The target is sporulation protein YabP.

Target sequence: MNDETVRAHQEISLVDRAFLSIGGVEDVLSFDDTSIILQSCFGSIAVDGAELRIKSLSVETGELVIEGKIGGVLFFEPTEQKKKRFFGRK

Starting minibinder: EKNKAVLKDENGEALAEIIVRMENGKFVINFDNVYKFVKKYKSDEEEFDKVVNEIISMFSKFLEKRGKIKGKRRKKTIRILKLIIKNIFKQAQ

Folding the sequences together gives this model.
């Protein structure tokens, strides 16, 4: 019997630019109605939009479902760098 | 079986209702009712922090009692829950 430890696995799906599912989430770094910054084992993820809400969390897989008006999803490398800038400005 | 948990404050008032269910073998926490509740809830900063901490404590016990979450994963889940709930409350202010 193979003892396979399911490590962080990441599938991302976006439906109608309104429903965003992100797997493998290890932490939520910040969250408001226009910006959500996530940490995963595959790097940080920045979600930009309007009326953003976190609808649900799957405990076993770290799947996070985000609802709202999704404007962008940006991926960053999983590096030693602890700070990320989504747009780098205001 | 039961797939719902209602969290109440020390006065017995409902703070949040969480629907927890198994979907494809996954233990899923739904936050829709937290959003609905916090629109009606007003507090000063001290009361706000106290309420959030109580919700987190009750969620931690609820997750532990359900038995599917262990060790490091439990700790991580609790941290994520705390941030999500705190920000939902802040958005309602």
């Amino acid at each position: 019997m193979n003892d396979e430890t399911v490590r962080a696995h990441q599938e991302i799906s976006l439906v109608d630019r309104a429903f965003l599912s992100i797997g493998g989430v290890e932490d939520v770094l910040s969250f408001d109605d226009t910006s959500i910054i996530l940490q995963s084992c595959f790097g940080s993820i920045a979600v930009d939009g309007a009326e953003l809400r976190i609808k649900s969390l799957s405990v076993e897989t770290g799947e996070l479902v985000i609802e709202g008006k999704i404007g962008g999803v940006l991926f960053f490398e999983p590096t030693e760098q602890k700070k990320k800038r989504f747009f780098g400005r205001k | 079986e039961k797939n719902k948990a209602v969290l109440k404050d020390e006065n017995g008032e409902a703070l949040a209702e969480i629907i927890v269910r198994m979907e494809n073998g996954k233990f899923v926490i739904n936050f829709d009712n937290v959003y609905k509740f916090v629109k009606k809830y007003k507090s000063d900063e001290e009361e706000f922090d106290k309420v959030v901490n109580e919700i987190i404590s009750m969620f931690s016990k609820f997750l532990e009692k359900r038995g599917k979450i262990k060790g490091k994963r439990r700790k991580k889940t609790i941290r994520i829950l705390k941030l999500i709930i705190k920000n939902i409350f802040k958005q309602a202010q």

All structures and binding outcomes here are computed rather than measured, so experiments could disagree.

## Mutant 1

The binder takes F27->Y and T77->S. Both original residues rest against target V59, and F27 also makes backbone hydrogen bonds to target V59 and E60. In this model, the pair appears to leave the binder better at binding, and it becomes the reference, the design that new mutants are built on and compared with.

Y27 keeps the old contacts, and S77 adds a hydrogen bond to the target V59 backbone, while binder R73 loses one to target E60. A closer fit around this loop may explain the gain.

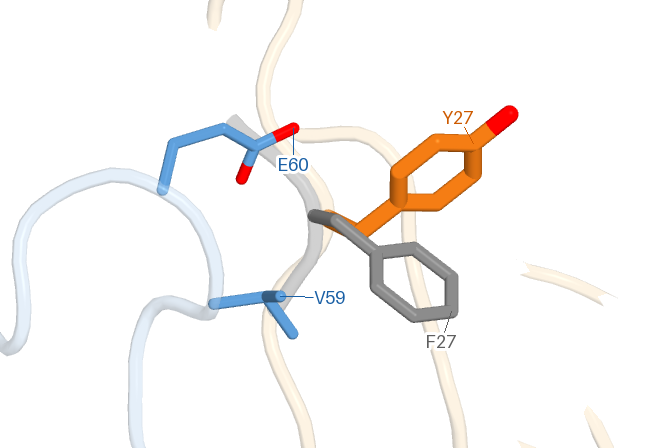
F27->Y beside target V59 and E60, with the old side chain gray, the new one orange and target residues blue. In every panel, a dashed line is a polar contact in that particular model; the discussion ignores those that don't recur across predictions.

## Mutant 2

R73->Q, K76->R and I84->V alter helix 3, where the old residues touch target E60, E26 and I54 respectively. For this trio, the model expects binding to rise, and all three mutations join the reference.

R76 trades a salt bridge with target E26 for hydrogen bonds to the target backbone at V59 and E60. Q73 also bonds to that E60 backbone, and V84 reaches target F31 as well as I54. Gripping the loop's backbone plausibly helps, though no single mutation can be credited.

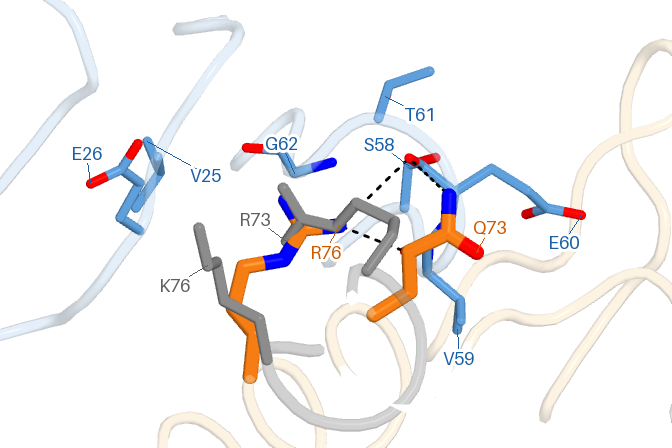
K76->R and R73->Q near target E26, V59 and E60.

## Mutant 3

D32->W replaces the salt-bridge partner of target K55, and L83->I changes a residue lying against target V28. The variant is predicted to bind less strongly than the reference.

I83 keeps its contact, but W32 finds no lasting partner, so the missing charge pair is the likelier cause.

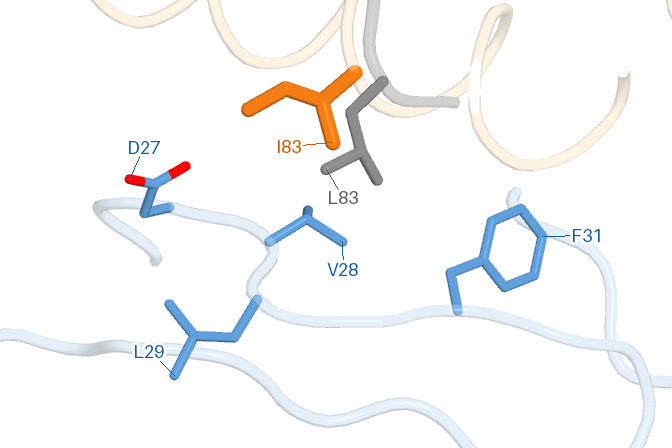
L83->I beside target V28 and its neighbors.

## Mutant 4

This mutant combines I29->V, S60->D and I80->T. Binder I29 touches target V59, I80 touches target D27, V28 and L57, and S60 has no stable target contact. The thing to know is that the set weakens the modelled interaction.

V29 keeps its backbone bond to target L57 but no longer reaches V59, and T80 retains only target L57. Binder Q73 and R76 lose their loop hydrogen bonds. The smaller side chains probably underfill the interface.

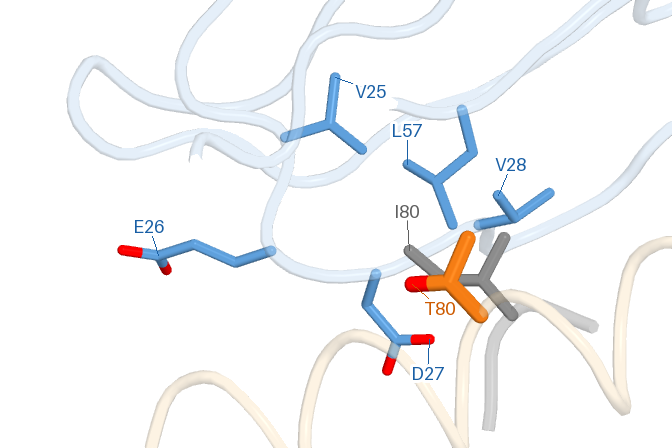
I80->T among target D27, V28 and L57.

## Mutant 5

The mutations are Y35->R, I69->P and Q91->E. Binder Y35 lies against target R53 and bonds to the target I54 backbone, I69 touches target V59 and E60, and Q91 meets target D32. The predicted outcome is a large loss of binding.

R35 keeps the tyrosine's contacts but brings positive charge next to target R53, while E91 loses touch with the acidic target D32. P69 retains its partners. Like-charge repulsion at two sites is a reasonable explanation.

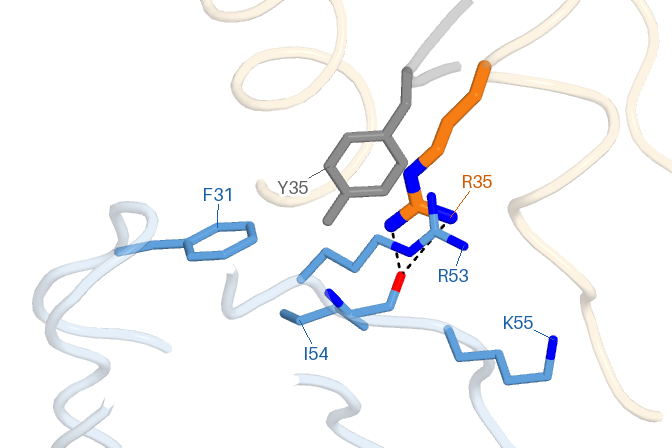
Y35->R next to target R53 and I54.

## Mutant 6

D32->Y, R76->N and L83->M change, in order, the partner of target K55, the arginine spanning target E26, V59 and E60, and a contact with target V28. In this model, they appear to leave the binder much worse at binding.

Y32 makes no steady contact, N76 touches only target E26, and M83 still meets target V28. Losing the salt bridge and the loop hydrogen bonds together probably accounts for the drop.

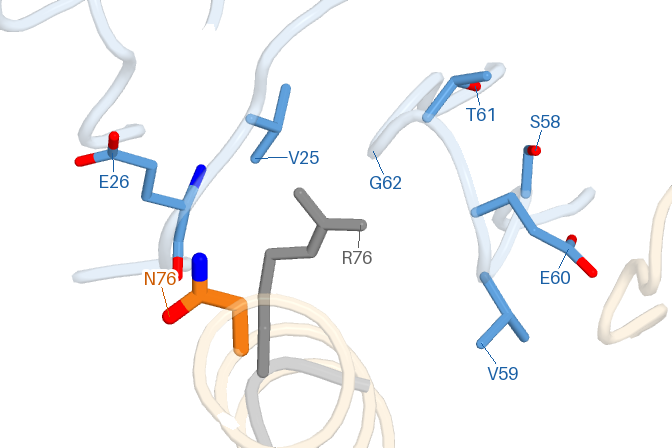
R76->N near target E26, V59 and E60.

## Mutant 7

I29->A and F31->Y alter residues whose backbones pair with target L57 and K55. The isoleucine also touches target V59, and the phenylalanine lies along target I54 to S56. Here the model expects binding to fall.

Both backbone bonds survive and Y31 keeps the ring's contacts, but A29 falls short of target V59. As in mutant 4, thinner hydrophobic cover on that valine may be responsible.

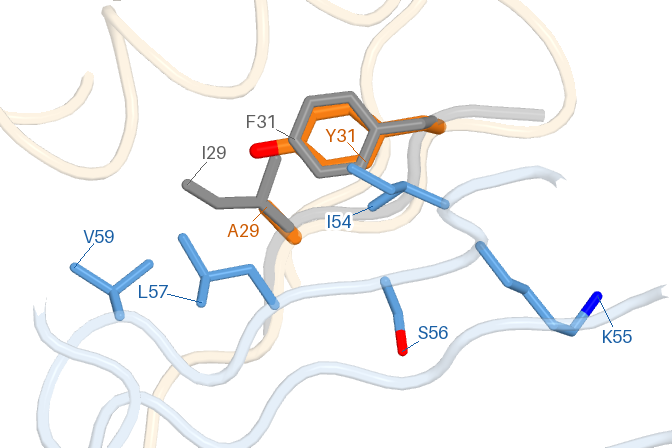
F31->Y and I29->A along target I54 to L57 and V59.

## Mutant 8

I29->V, Y35->A and I80->V shorten side chains that meet target V59, R53 and the D27/V28/L57 patch, respectively. Computed binding is far weaker than the reference's.

The model cannot place this binder reliably, so its contacts are unknown. Trimming three side chains at once may remove too much buried surface.

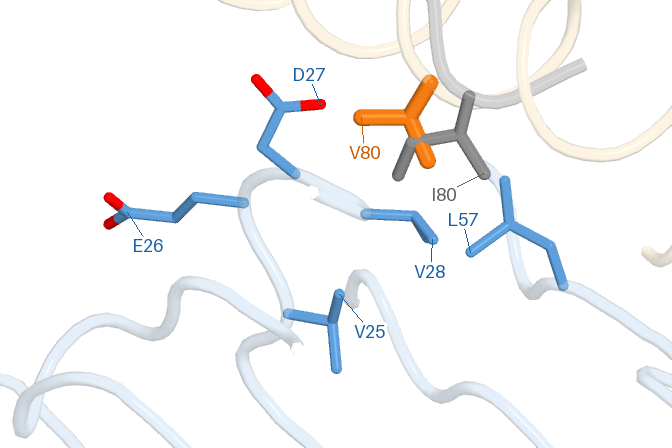
I80->V laid onto the reference pose, near target D27, V28 and L57.

## Mutant 9

Q73->E changes a residue bonded to the target E60 backbone, and V84->D one nestled against target F31 and I54. The main point is that the pair greatly weakens the predicted interaction.

No dependable complex emerges. Presumably E73 would repel target E60, and D84 would be costly to bury against hydrophobic side chains.

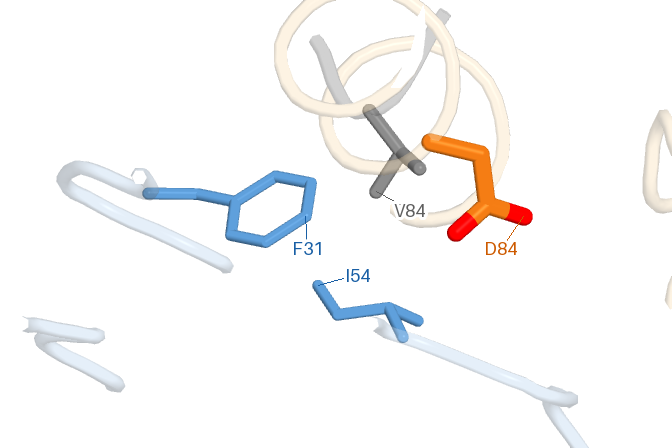
V84->D laid onto the reference pose, beside target F31 and I54.

## Mutant 10

F31->Q replaces the binder's ring along target I54 to S56, and R76->N the arginine bonded to target V59 and E60. The computed outcome is a steep loss of binding.

The binding geometry is uncertain. Glutamine probably cannot match the ring's nonpolar surface, and asparagine misses the loop in mutant 6.

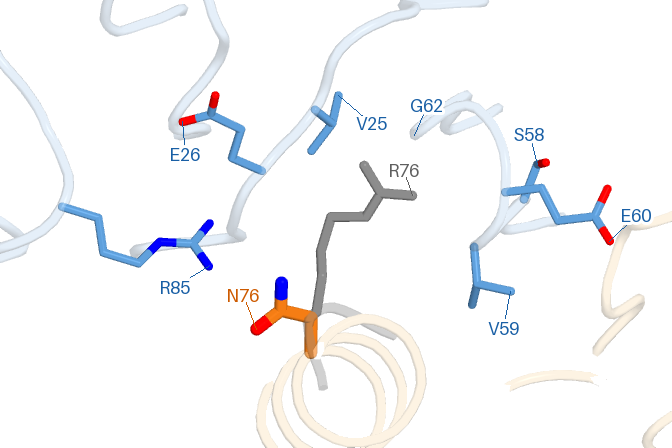
R76->N with target E26, V59 and E60.

## Mutant 11

A5->E changes a residue with no regular target contact, and I69->P a loop residue touching target V59 and E60. In this model, the binder appears to bind worse.

E5 stays out of contact and P69 keeps both partners, so the mutated residues' contacts do not explain the result. The effect may be indirect, since binder Y27 loses its packing with target E60, as does binder L63 with target V59.

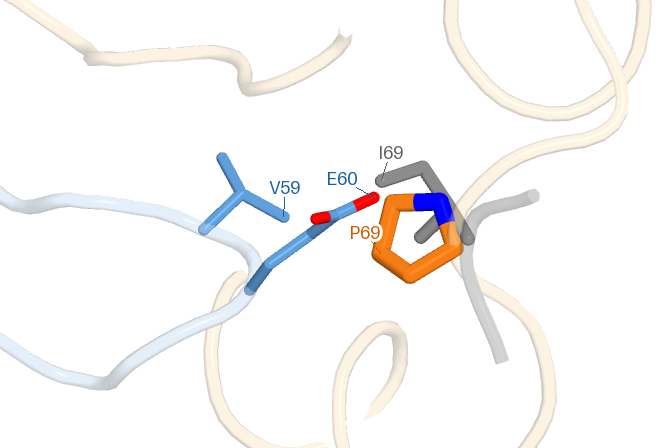
I69->P beside target V59 and E60.

## Mutant 12

Y27->L, R76->H and S77->R all change residues that contact target V59, the first two also reaching target E60. The model expects binding to fall sharply.

L27 keeps its backbone bonds but no longer leans on target E60, and H76 only grazes target E26. R77 gains contact with target L57 and a bond to the target V59 backbone, apparently too little to offset the lost grip on the loop.

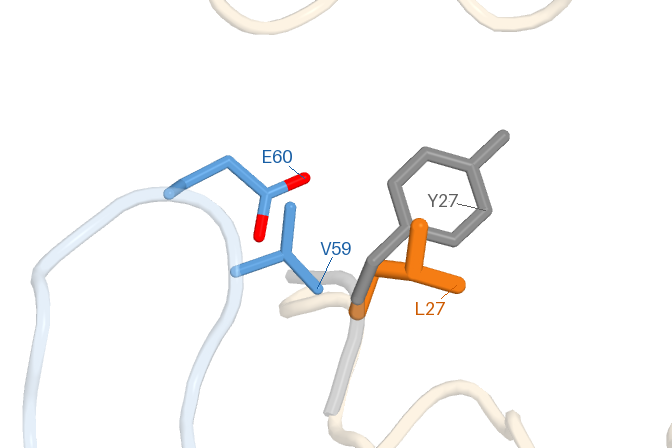
Y27->L beside target V59 and E60.

## Mutant 13

I29->W enlarges a side chain resting on target V59, and R76->H replaces the arginine bonded to that loop. This variant is modelled as binding far less strongly than the reference.

W29 preserves the isoleucine's contacts, while H76 meets target E26 without bonding to the loop. Those missing bonds are a likely cause, though tryptophan's bulk may contribute.

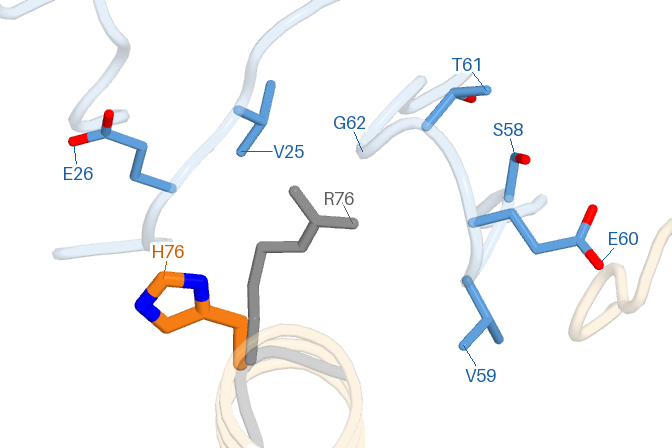
R76->H near target E26, V59 and E60.

## Mutant 14

Y35->D removes the ring against target R53, and R79->F an arginine that pairs with target D27 and bonds to the target E26 backbone. What matters is that together they severely weaken the predicted interaction.

There is no trustworthy pose to inspect. Phenylalanine cannot supply either polar bond, and aspartate probably lacks the tyrosine's reach.

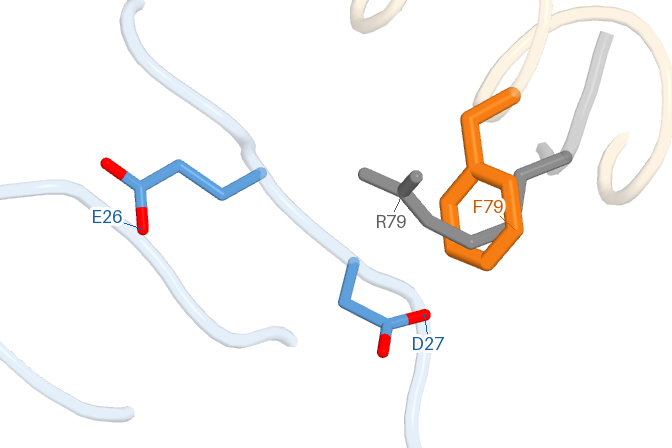
R79->F with target E26 and D27.

## Mutant 15

I29->H and I80->F put rings in place of isoleucines, one touching target V59 and the other target D27, V28 and L57. The expected outcome is a major loss of binding.

The model settles on no clear arrangement. Histidine may be too polar for its site, and phenylalanine too bulky.

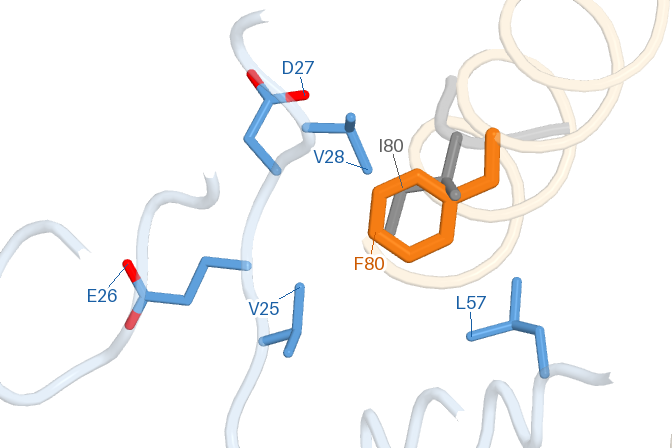
I80->F with target D27, V28 and L57.

## Mutant 16

D32->F and R79->Q replace the salt-bridge partners of target K55 and D27. In this model, they appear to make a much poorer binder.

Neither new residue holds a target contact, and binder I80 also loses target D27. This suggests that at least one of the charge pairs matters considerably.

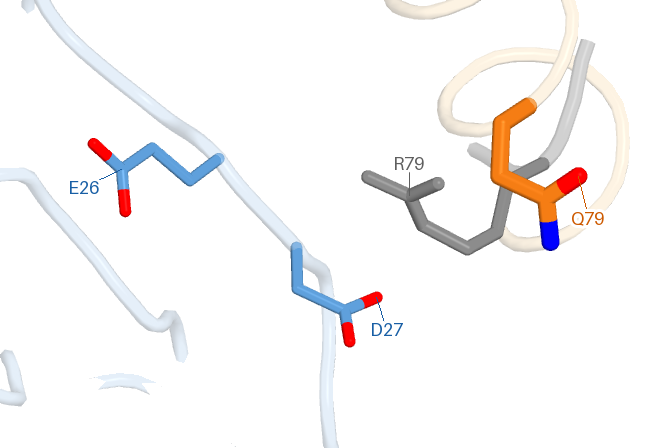
R79->Q near target E26 and D27.

## Mutant 17

K26->L changes a residue lying on target E60 and T61, and I69->E one covering target V59 and E60. For this pair, the model expects binding to decline.

L26 keeps only target E60, and E69 hardly reaches target V59. An acid probably suits neither the valine nor the neighboring glutamate.

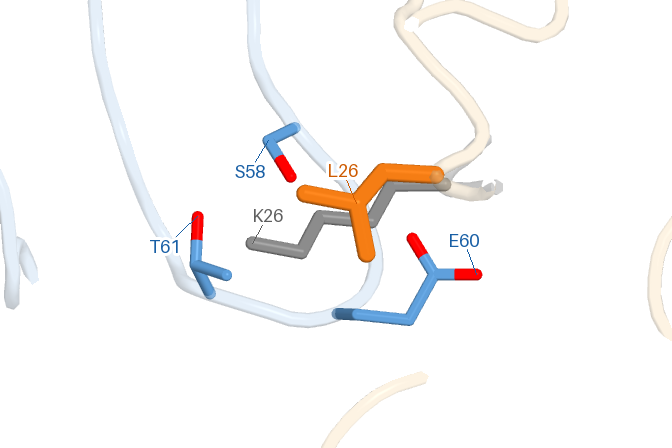
K26->L beside target S58, E60 and T61.

## Mutant 18

F59->I alters a binder helix 2 residue with no persistent target contact, and S77->A one that touches target V59. The variant is predicted to bind more strongly than the reference, and both mutations are kept.

I59 stays off the target and A77 still touches target V59, so contacts do not explain the gain. Alanine may stabilize helix 3, and the serine's hydrogen bond to the target is already absent after mutant 2. Binder I59 could also improve internal packing.

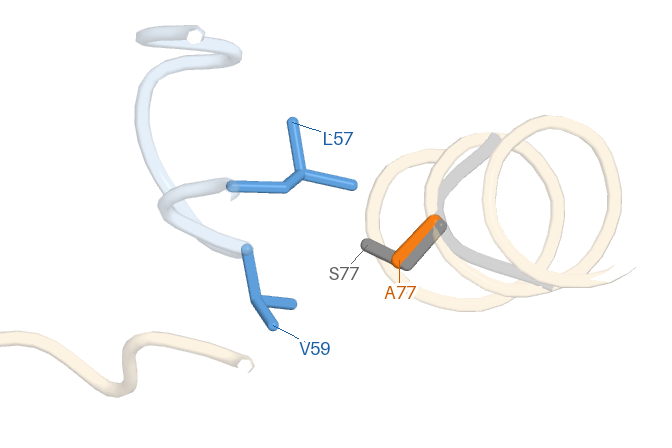
S77->A beside target L57 and V59.

## Final design

Mutant 18 is the best overall, carrying F27->Y, F59->I, R73->Q, K76->R, T77->A and I84->V. Its predicted binding is far better than the starting design's, and its interface is modelled with confidence.

Final sequence: EKNKAVLKDENGEALAEIIVRMENGKYVINFDNVYKFVKKYKSDEEEFDKVVNEIISMISKFLEKRGKIKGKQRKRAIRILKLVIKNIFKQAQ

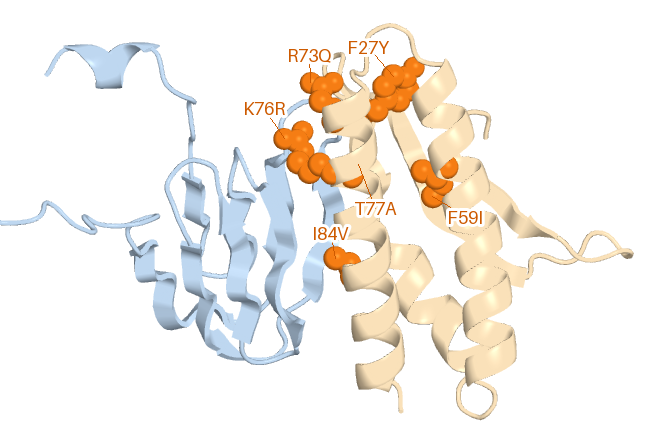
The final complex, with the target pale blue, the binder pale orange and side chains that differ from the start as orange spheres.

## What YabP wants from a binder

Every mutant combines mutations, so preferences at single positions are inferences. The predictions favor backbone pairing from binder positions 27, 29 and 31 to target V59, L57 and K55. Around this, they favor aromatic rings at binder 27, 31 and 35, isoleucine at 29, 69 and 80, a small residue at 77 and a compact hydrophobic one at 84.

The favored polar contacts are binder Q73 and R76 bonding to the backbone of the target's V59/E60 loop, binder D32 pairing with target K55, and binder R79 pairing with target D27. Designs fare worse in the model when they break those salt bridges, shorten R76, replace the three isoleucines, put charge against hydrophobic patches or add like charges beside target R53, D32 or E60.